# Antibody Fv variants against a Spirochaetota thioredoxin-family protein

The target is a Spirochaetota protein annotated as "thiol-disulfide isomerase and thioredoxins".

Target sequence: MKPVQSYNEITQLIQQNEAVLFYCSAPSCGVCKSLKPKVIELVQSHFPNLPMYYVDIDAIPEARGQLSVYSVPAVLVYFKGKELIREARNFGIMELGAKIDRYYSMIFESAV

Starting Fv, the first reference, numbered sequentially along each chain: VH: QVQLQESGPGLVAPSQSLSITCTVSGFPKGIKGINWVRQPPGKGLEWLGMIGLFGTTDYNSALKSRLSISKDNSKSQVFLKMNSLHTDDTARYYCARFTKGTNGYWGQGTTLTVSS VL: DIVLTQSPASLSASVGETVTITCRASGNIDGRVAWYQQKQGKSPQLLVYYANNLADGVPSRFSGSGSGTQYSLKINSLQPEDFGSYYCQHGNLDTYTFGGGTKLEIK

Modelled complex:
Amino acid sequence: MKPVQSYNEITQLIQQNEAVLFYCSAPSCGVCKSLKPKVIELVQSHFPNLPMYYVDIDAIPEARGQLSVYSVPAVLVYFKGKELIREARNFGIMELGAKIDRYYSMIFESAV
Amino acid sequence: QVQLQESGPGLVAPSQSLSITCTVSGFPKGIKGINWVRQPPGKGLEWLGMIGLFGTTDYNSALKSRLSISKDNSKSQVFLKMNSLHTDDTARYYCARFTKGTNGYWGQGTTLTVSS
Amino acid sequence: DIVLTQSPASLSASVGETVTITCRASGNIDGRVAWYQQKQGKSPQLLVYYANNLADGVPSRFSGSGSGTQYSLKINSLQPEDFGSYYCQHGNLDTYTFGGGTKLEIK
């Protein structure tokens, strides 16, 4: 999972990709460390055309405000430039997978 | 290789329910991205809905109240159910997996006739 | 939901002629249109995706064009194997839809 270095990079990734996932974390978040490999496995196993990036909201304060990330871990998934999935605090990997599945199928498993 | 084959009852009376089965192969990590499309005799194609890897579904909004798509990975089957049949539902029913830039995969289709 | 209106509904043409089939959307679809060919008794086959990209193995006499709400499929120098039905398709994050179709017959 590649880290982003600025909020400008986040906005560029949203515009340049038909879909993108941001995993938002902070160094003090113990739960974020245990959940991160599970999100990686989900995406690598089932959503190979979905690029994913790591966002340290403490290292990038503009991202915290602009993305309205008030608790970590948080997963934000953009499709066609729109934030369509936002999970924070208590979410299951299977529930996240089901939400991604709907939009991923329509975008990447489609003739258009 | 992905392969798809439809099977159904052939003939059903109006007001009854339809169940059509798509038997699939080539999905080692679970059935995903299966669409249903129908074609009335001499008419065009109509998308009905789809089912994804995690069992999520989307439906044609005009038919959504009468449609249900489900799957059983252990049987390698996808099911299309339609309630309250009309004679207008007479058509050839396809299951298909769409892909970008290539032809994708289509079953041969199965004919449903809705008649008294 | 987006509605696709194809015209003409049917068309007669001779081998060697050039034909154009149109697809009009009820709202802007941003080039998210595919074209399919369906021969009698066969399943549909993809010709064009993203308005103007030929699918693998499709002859160069086929071309797609358009933007906004107006799209076209052009077939240069018709061959005997080109007779059949043609459908445009749109898909977005919510649903897919097909046009009503165009039947291309030999004159």

All structures and binding effects here are computed predictions, not measurements.

## Mutant 1: VH K32P

Q: What happens to binding when the Fv carries VH K32P?

A: Predicted binding deteriorates sharply. In the reference, VH K32 in CDR-H1 forms a salt bridge with target E109. With proline, the model cannot place the Fv reliably, so there are no new contacts to compare. Proline removes the charge and restricts the backbone, and either effect could be responsible. The reference stays.

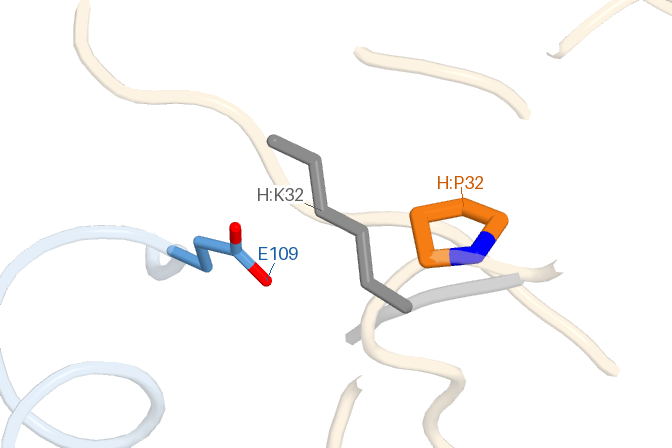
VH K32P beside target E109, with the old side chain gray, the new one orange and the target blue. Here and below, any dashes link polar atoms that lie close in one sampled model; a bond that most other predictions lack is treated as absent in the text.

## Mutant 2: VH T56D and F98I

Q: What is the binding consequence of VH T56D with F98I?

A: Negligible, by prediction. VH T56 in CDR-H2 lies against target A98 and R102 and hydrogen-bonds to target D101. Aspartate keeps the A98 contact and forms a salt bridge with R102. In CDR-H3, VH F98 rests on target S110, whereas isoleucine only grazes target E109. The Fv also shifts, and VH L53 and F54 lose their backbone hydrogen bonds to target D101. Gains and losses may cancel, and neither change is kept.

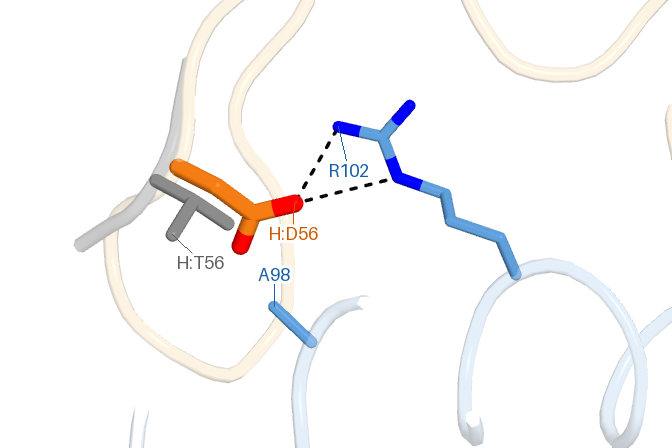
VH T56D with target A98 and R102, the old binder superimposed on the new pose.

## Mutant 3: VH P28S

Q: Does VH P28S leave binding unchanged?

A: Yes, predicted binding is about the same. Neither proline nor serine at this CDR-H1 position makes lasting contact with the target, which probably explains the indifference. Proline stays.

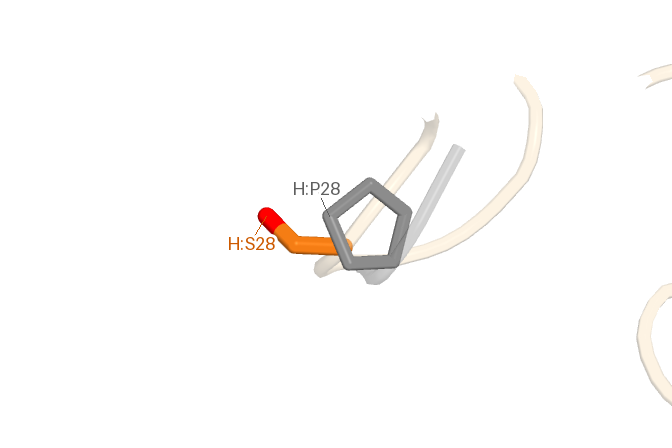
VH P28S, with no target residue near enough to draw.

## Mutant 4: VH K29H, VH R97K and VL V33F

Q: Do VH K29H, VH R97K and VL V33F weaken the interaction?

A: No, the modelled interaction tightens. VH K29 in CDR-H1 only brushes target S45, and histidine has no stable contact. VH position 97 in CDR-H3 stays positive and keeps its salt bridge to target E109. VL position 33 in CDR-L1 hardly reaches target V112 with either side chain. Elsewhere, VL Q89 settles against target V112, while VL R32 and Y96 lose hydrogen bonds to the target backbone.

These contacts do not explain the gain, and no single change can be credited. All three enter the new reference.

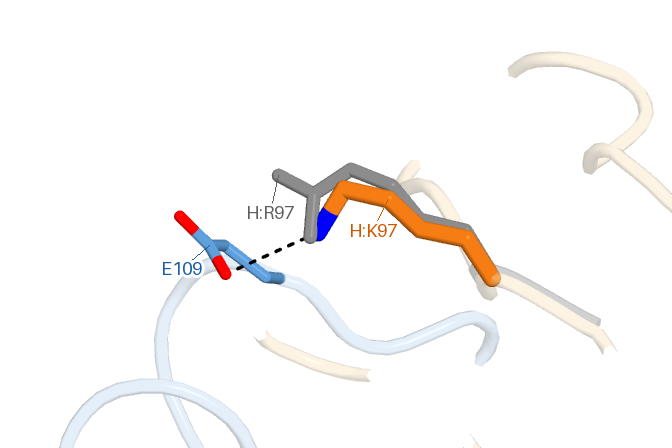
VH R97K beside target E109.

## Mutant 5: VH L53F, VL R32S and VL L93M

Q: Is binding gained or reduced with VH L53F, VL R32S and VL L93M?

A: Neither; it is predicted to stay level. Phenylalanine at VH 53 in CDR-H2 behaves like leucine, lying against target H46 and bonding through its backbone to target D101.

In CDR-L1, serine gives up the salt bridge from VL R32 to target E18, but replaces a close approach of like charges with a hydrogen bond to target K80. In CDR-L3, VL L93 contacts target Y103 and I107, and the longer methionine also reaches target F79, K80 and L84. The extra packing may offset the lost salt bridge. The reference stays.

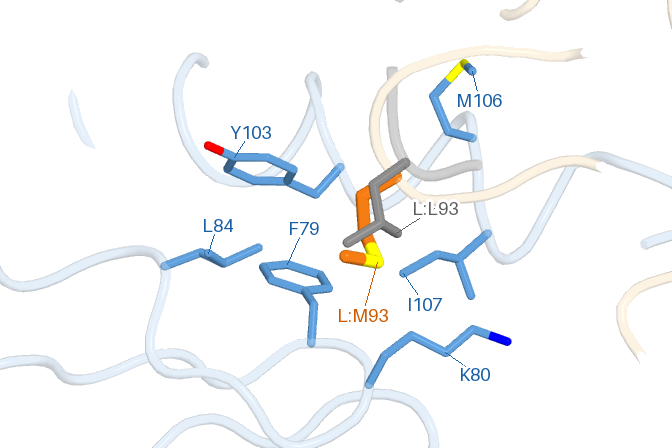
VL L93M among target F79, K80, L84, Y103, M106 and I107.

## Mutant 6: VH F98G and VL Y49H

Q: How does binding respond to VH F98G with VL Y49H?

A: It probably stays level. In this reference, VH F98 only skims target E109, S110 and A111, and glycine is similarly peripheral. The framework residue VL Y49 grazes target A111, while histidine makes no lasting contact. VH G33 and N35 gain hydrogen bonds to target E109, but VL R32 and Q89 stop packing against target V112. Neither aromatic ring seems essential here, and the changes are not kept.

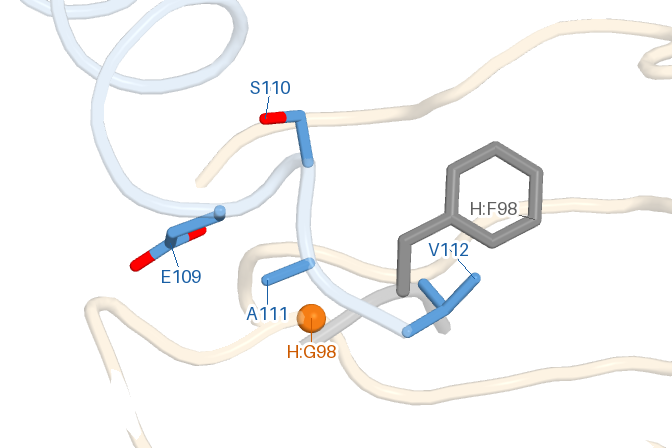
VH F98G near target E109, S110, A111 and V112.

## Mutant 7: VL D30E and R32M

Q: Which word describes the binding effect of VL D30E with R32M?

A: Decline, according to the prediction. VL D30 in CDR-L1 forms a salt bridge with target K80, which the longer glutamate fails to keep. Methionine at VL 32 retains contact with target V112 but loses arginine's salt bridge to target E18 and hydrogen bond to the target M106 backbone.

Mutant 5 tolerates losing this arginine, so the cost may lie in removing the loop's polar links to E18 and K80 together. The reference stays.

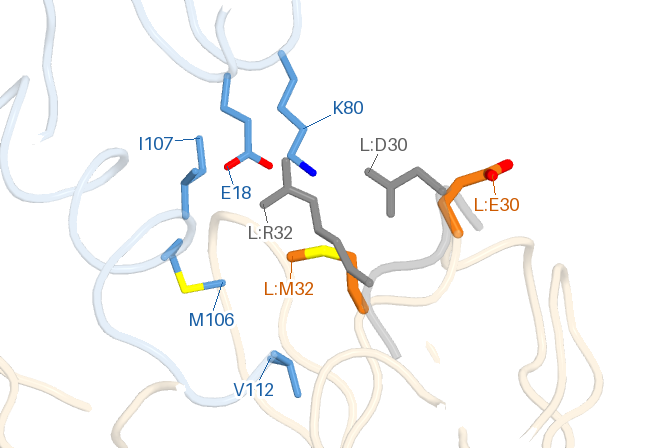
VL R32M and D30E with target E18, K80, M106, I107 and V112.

## Mutant 8: VH T99F

Q: Is binding the same with VH T99F?

A: No, predicted binding goes down. VH T99 in CDR-H3 lightly touches target S110 and A111, and phenylalanine gains no real packing despite its size. The neighboring VH K100 loses its hydrogen bond to the target I107 backbone, although VH K97 and VL R32 gain bonds to the target backbone. The ring may disturb the loop, but the contacts give no clear cause. Threonine stays.

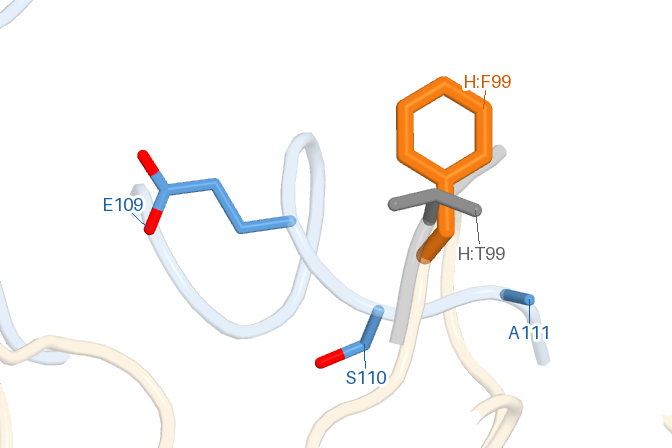
VH T99F near target E109, S110 and A111.

## Mutant 9: VH G55P and VL G91N

Q: Do VH G55P and VL G91N weaken the interaction?

A: Yes, the computed interaction weakens. VH G55 in CDR-H2 grazes target D101, and proline loses that touch. VL G91 in CDR-L3 hardly meets target V112, whereas asparagine lies against it and hydrogen-bonds to target S110 and the M106 backbone. Meanwhile, VL Q89 and Y96 lose their packing on target V112.

Glycine allows backbone shapes that other residues resist, so strain in either loop could outweigh the new bonds. Both glycines stay.

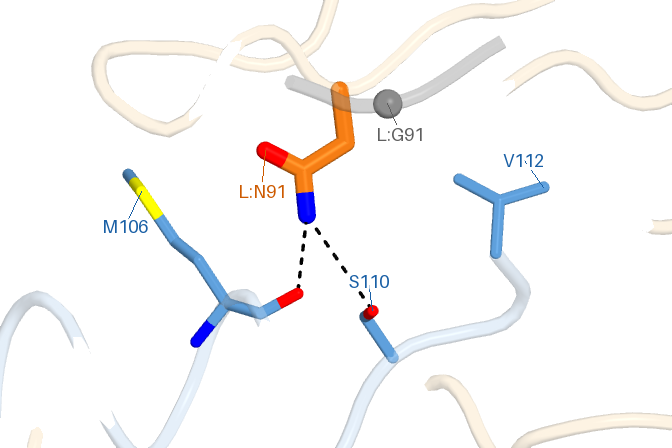
VL G91N with target M106, S110 and V112.

## Mutant 10: VH G52R

Q: Does VH G52R raise or lower binding?

A: It raises predicted binding. VH G52 in CDR-H2 only brushes target D101, while arginine lies against target R102. Like charges usually repel, but arginines can stack their flat ends, and the nearby VH D58 may soften the repulsion. Across the interface, VL Y50 gains hydrogen bonds to the backbone of target I107 and A111, while VH L53 loses its bond to target D101.

The gain belongs to this single change, though it may act partly by reseating the Fv. This mutant becomes the reference.

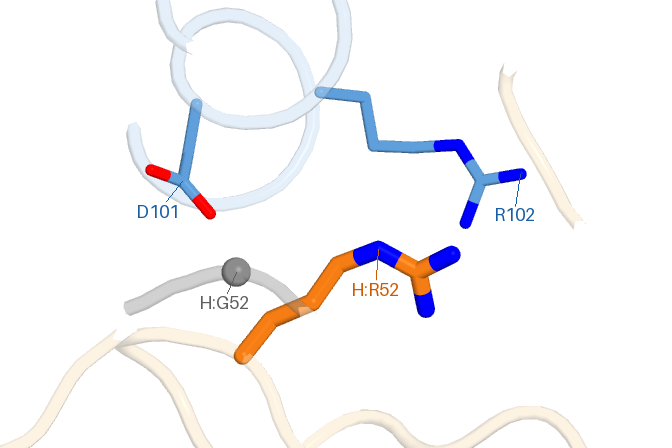
VH G52R beside target D101 and R102.

## Mutant 11: VH T56E and K97R

Q: What happens to binding with VH T56E and K97R?

A: Binding probably improves. In this reference, VH T56 has no stable contact and VH K97 only just reaches target E109. Glutamate now forms a salt bridge with target R102, and the restored arginine forms one with target E109. VH T99 also settles against E109, while VH K100 loses packing on target F108 and S110.

Better charge pairing is a plausible cause, though the two contributions cannot be separated. Both changes enter the new reference.

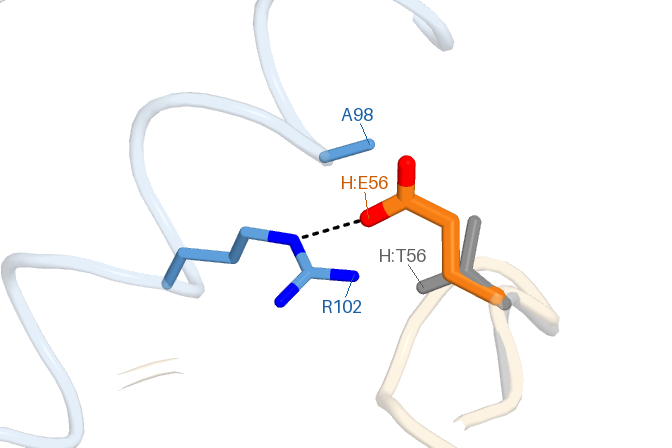
VH T56E with target A98 and R102.

## Mutant 12: VH F54L, VH E56D and VL Y96F

Q: What do VH F54L, VH E56D and VL Y96F do to binding?

A: Decline, and the predicted drop is large. VH F54 in CDR-H2 sits against target L42, M94, G97 and A98, a largely nonpolar helical patch. The smaller leucine no longer reaches L42. Aspartate at VH 56 keeps the salt bridge to target R102, and phenylalanine at VL 96 in CDR-L3 keeps tyrosine's contact with target V112.

Poorer filling of the patch is the likeliest explanation, but F54L is not tested alone. The reference stays.

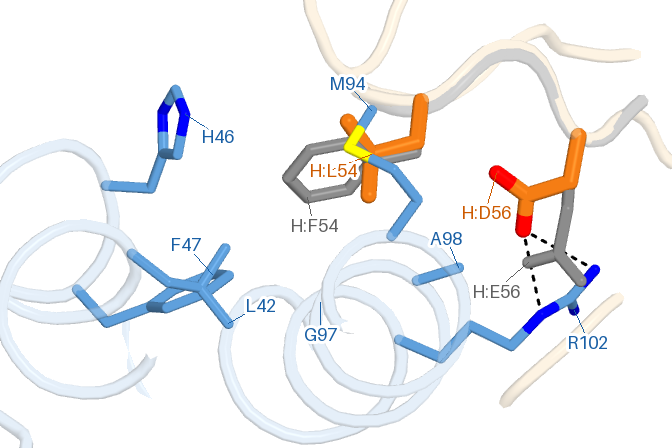
VH F54L and E56D with target L42, H46, F47, M94, G97, A98 and R102.

## Mutant 13: VH H29T, F54D and K100R

Q: Do VH H29T, F54D and K100R leave binding unchanged?

A: No, predicted binding falls steeply. Threonine at VH 29 keeps the contact histidine now makes with target S45 and adds hydrogen bonds to target H46. Arginine at VH 100 trades a backbone hydrogen bond with target E109 for a salt bridge to target E18 and contacts with target I107 and F108. Aspartate at VH 54, however, retains only target A98 from the patch that phenylalanine covers.

Replacing the ring with a small charged group probably costs more than the polar gains return, consistent with mutant 12. None of the changes is kept.

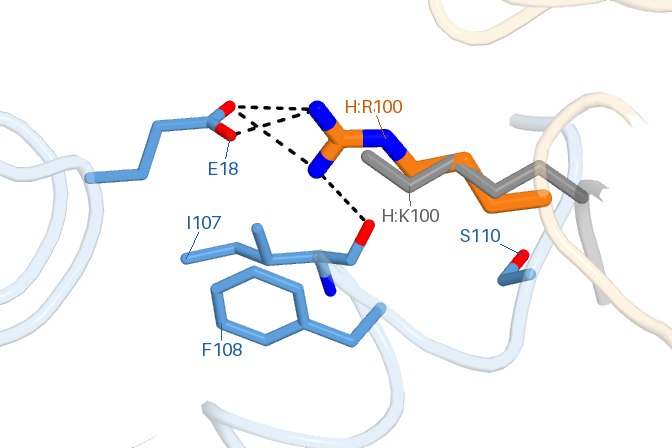
VH K100R with target E18, I107, F108 and S110, the old binder superimposed on the new pose.

## Mutant 14: VH P28S

Q: Does VH P28S weaken the interaction in the current reference?

A: No, the modelled interaction is essentially unaffected. As in mutant 3, neither residue holds any contact with the target. The reference stays.

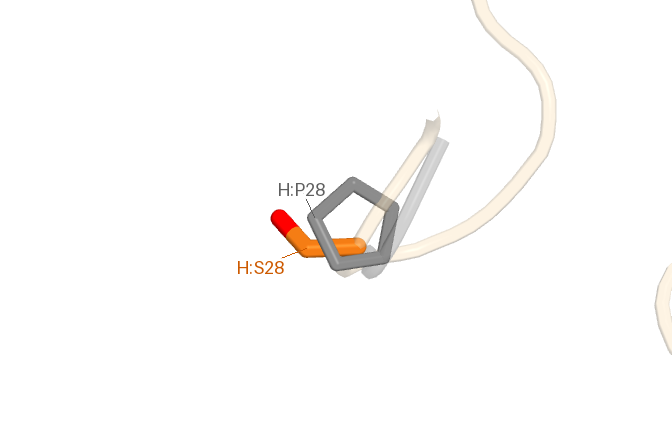
VH P28S, with no target residue within drawing range.

## Mutant 15: VH K32P and F98Q

Q: Is binding gained or reduced with VH K32P and F98Q?

A: Greatly reduced, the model predicts. Proline at VH 32 loses the salt bridge to target E109 and merely grazes target S110. Glutamine at VH 98 loses the backbone hydrogen bond that F98 now makes with target A111. VH K100 and VL R32 also release target E109 and V112, respectively.

K32P alone is severely damaging in the prediction for mutant 1, so it is the likelier cause. The reference stays.

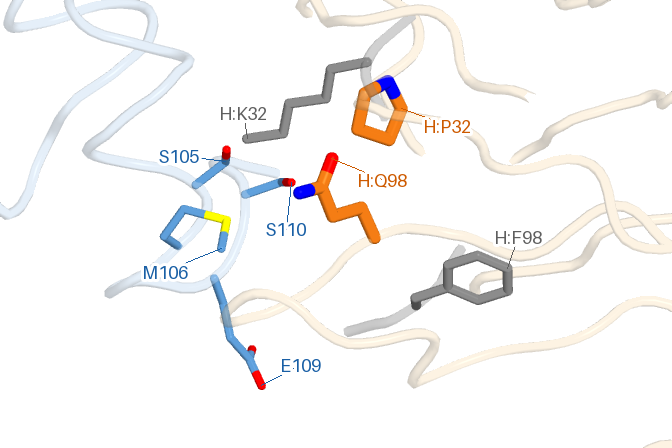
VH F98Q and K32P with target S105, M106, E109 and S110.

## The resulting design

Mutant 11 is the best design overall and is predicted to bind far better than the start, with a confidently modelled interface. It carries VH K29H, G52R and T56E and VL V33F, with VH 97 back to arginine.

Final sequence: VH: QVQLQESGPGLVAPSQSLSITCTVSGFPHGIKGINWVRQPPGKGLEWLGMIRLFGETDYNSALKSRLSISKDNSKSQVFLKMNSLHTDDTARYYCARFTKGTNGYWGQGTTLTVSS VL: DIVLTQSPASLSASVGETVTITCRASGNIDGRFAWYQQKQGKSPQLLVYYANNLADGVPSRFSGSGSGTQYSLKINSLQPEDFGSYYCQHGNLDTYTFGGGTKLEIK

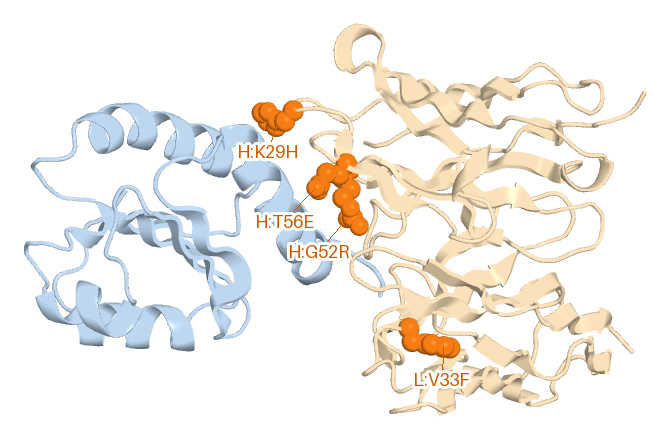
The whole final complex, with the target pale blue, the binder pale orange and side chains that differ from the start as orange spheres.

## What this target wants from a binder

The predictions favor a large aromatic side chain at VH 54, covering target L42, M94, G97 and A98. They favor positive residues at VH 32 and 97 facing target E109, and acidic residues at VH 56 and 58 facing target R102. Arginine at VH 52 also helps, despite sharing that residue's charge.

On the light chain, the favored design places a nonpolar side chain at VL 93 against target Y103 and M106. VL R32, Y50 and Y96 hold the target's tail around V112, while CDR-H3 adds backbone hydrogen bonds. VH 28 and the side chain of VH 98 appear more tolerant.

The predictions argue against proline at VH 32 and phenylalanine at VH 99. From combined changes, they also caution against smaller or charged residues at VH 54, stripping CDR-L1 of its polar contacts, and replacing the glycines at VH 55 and VL 91 together. Extra contacts alone do not ensure better predicted binding.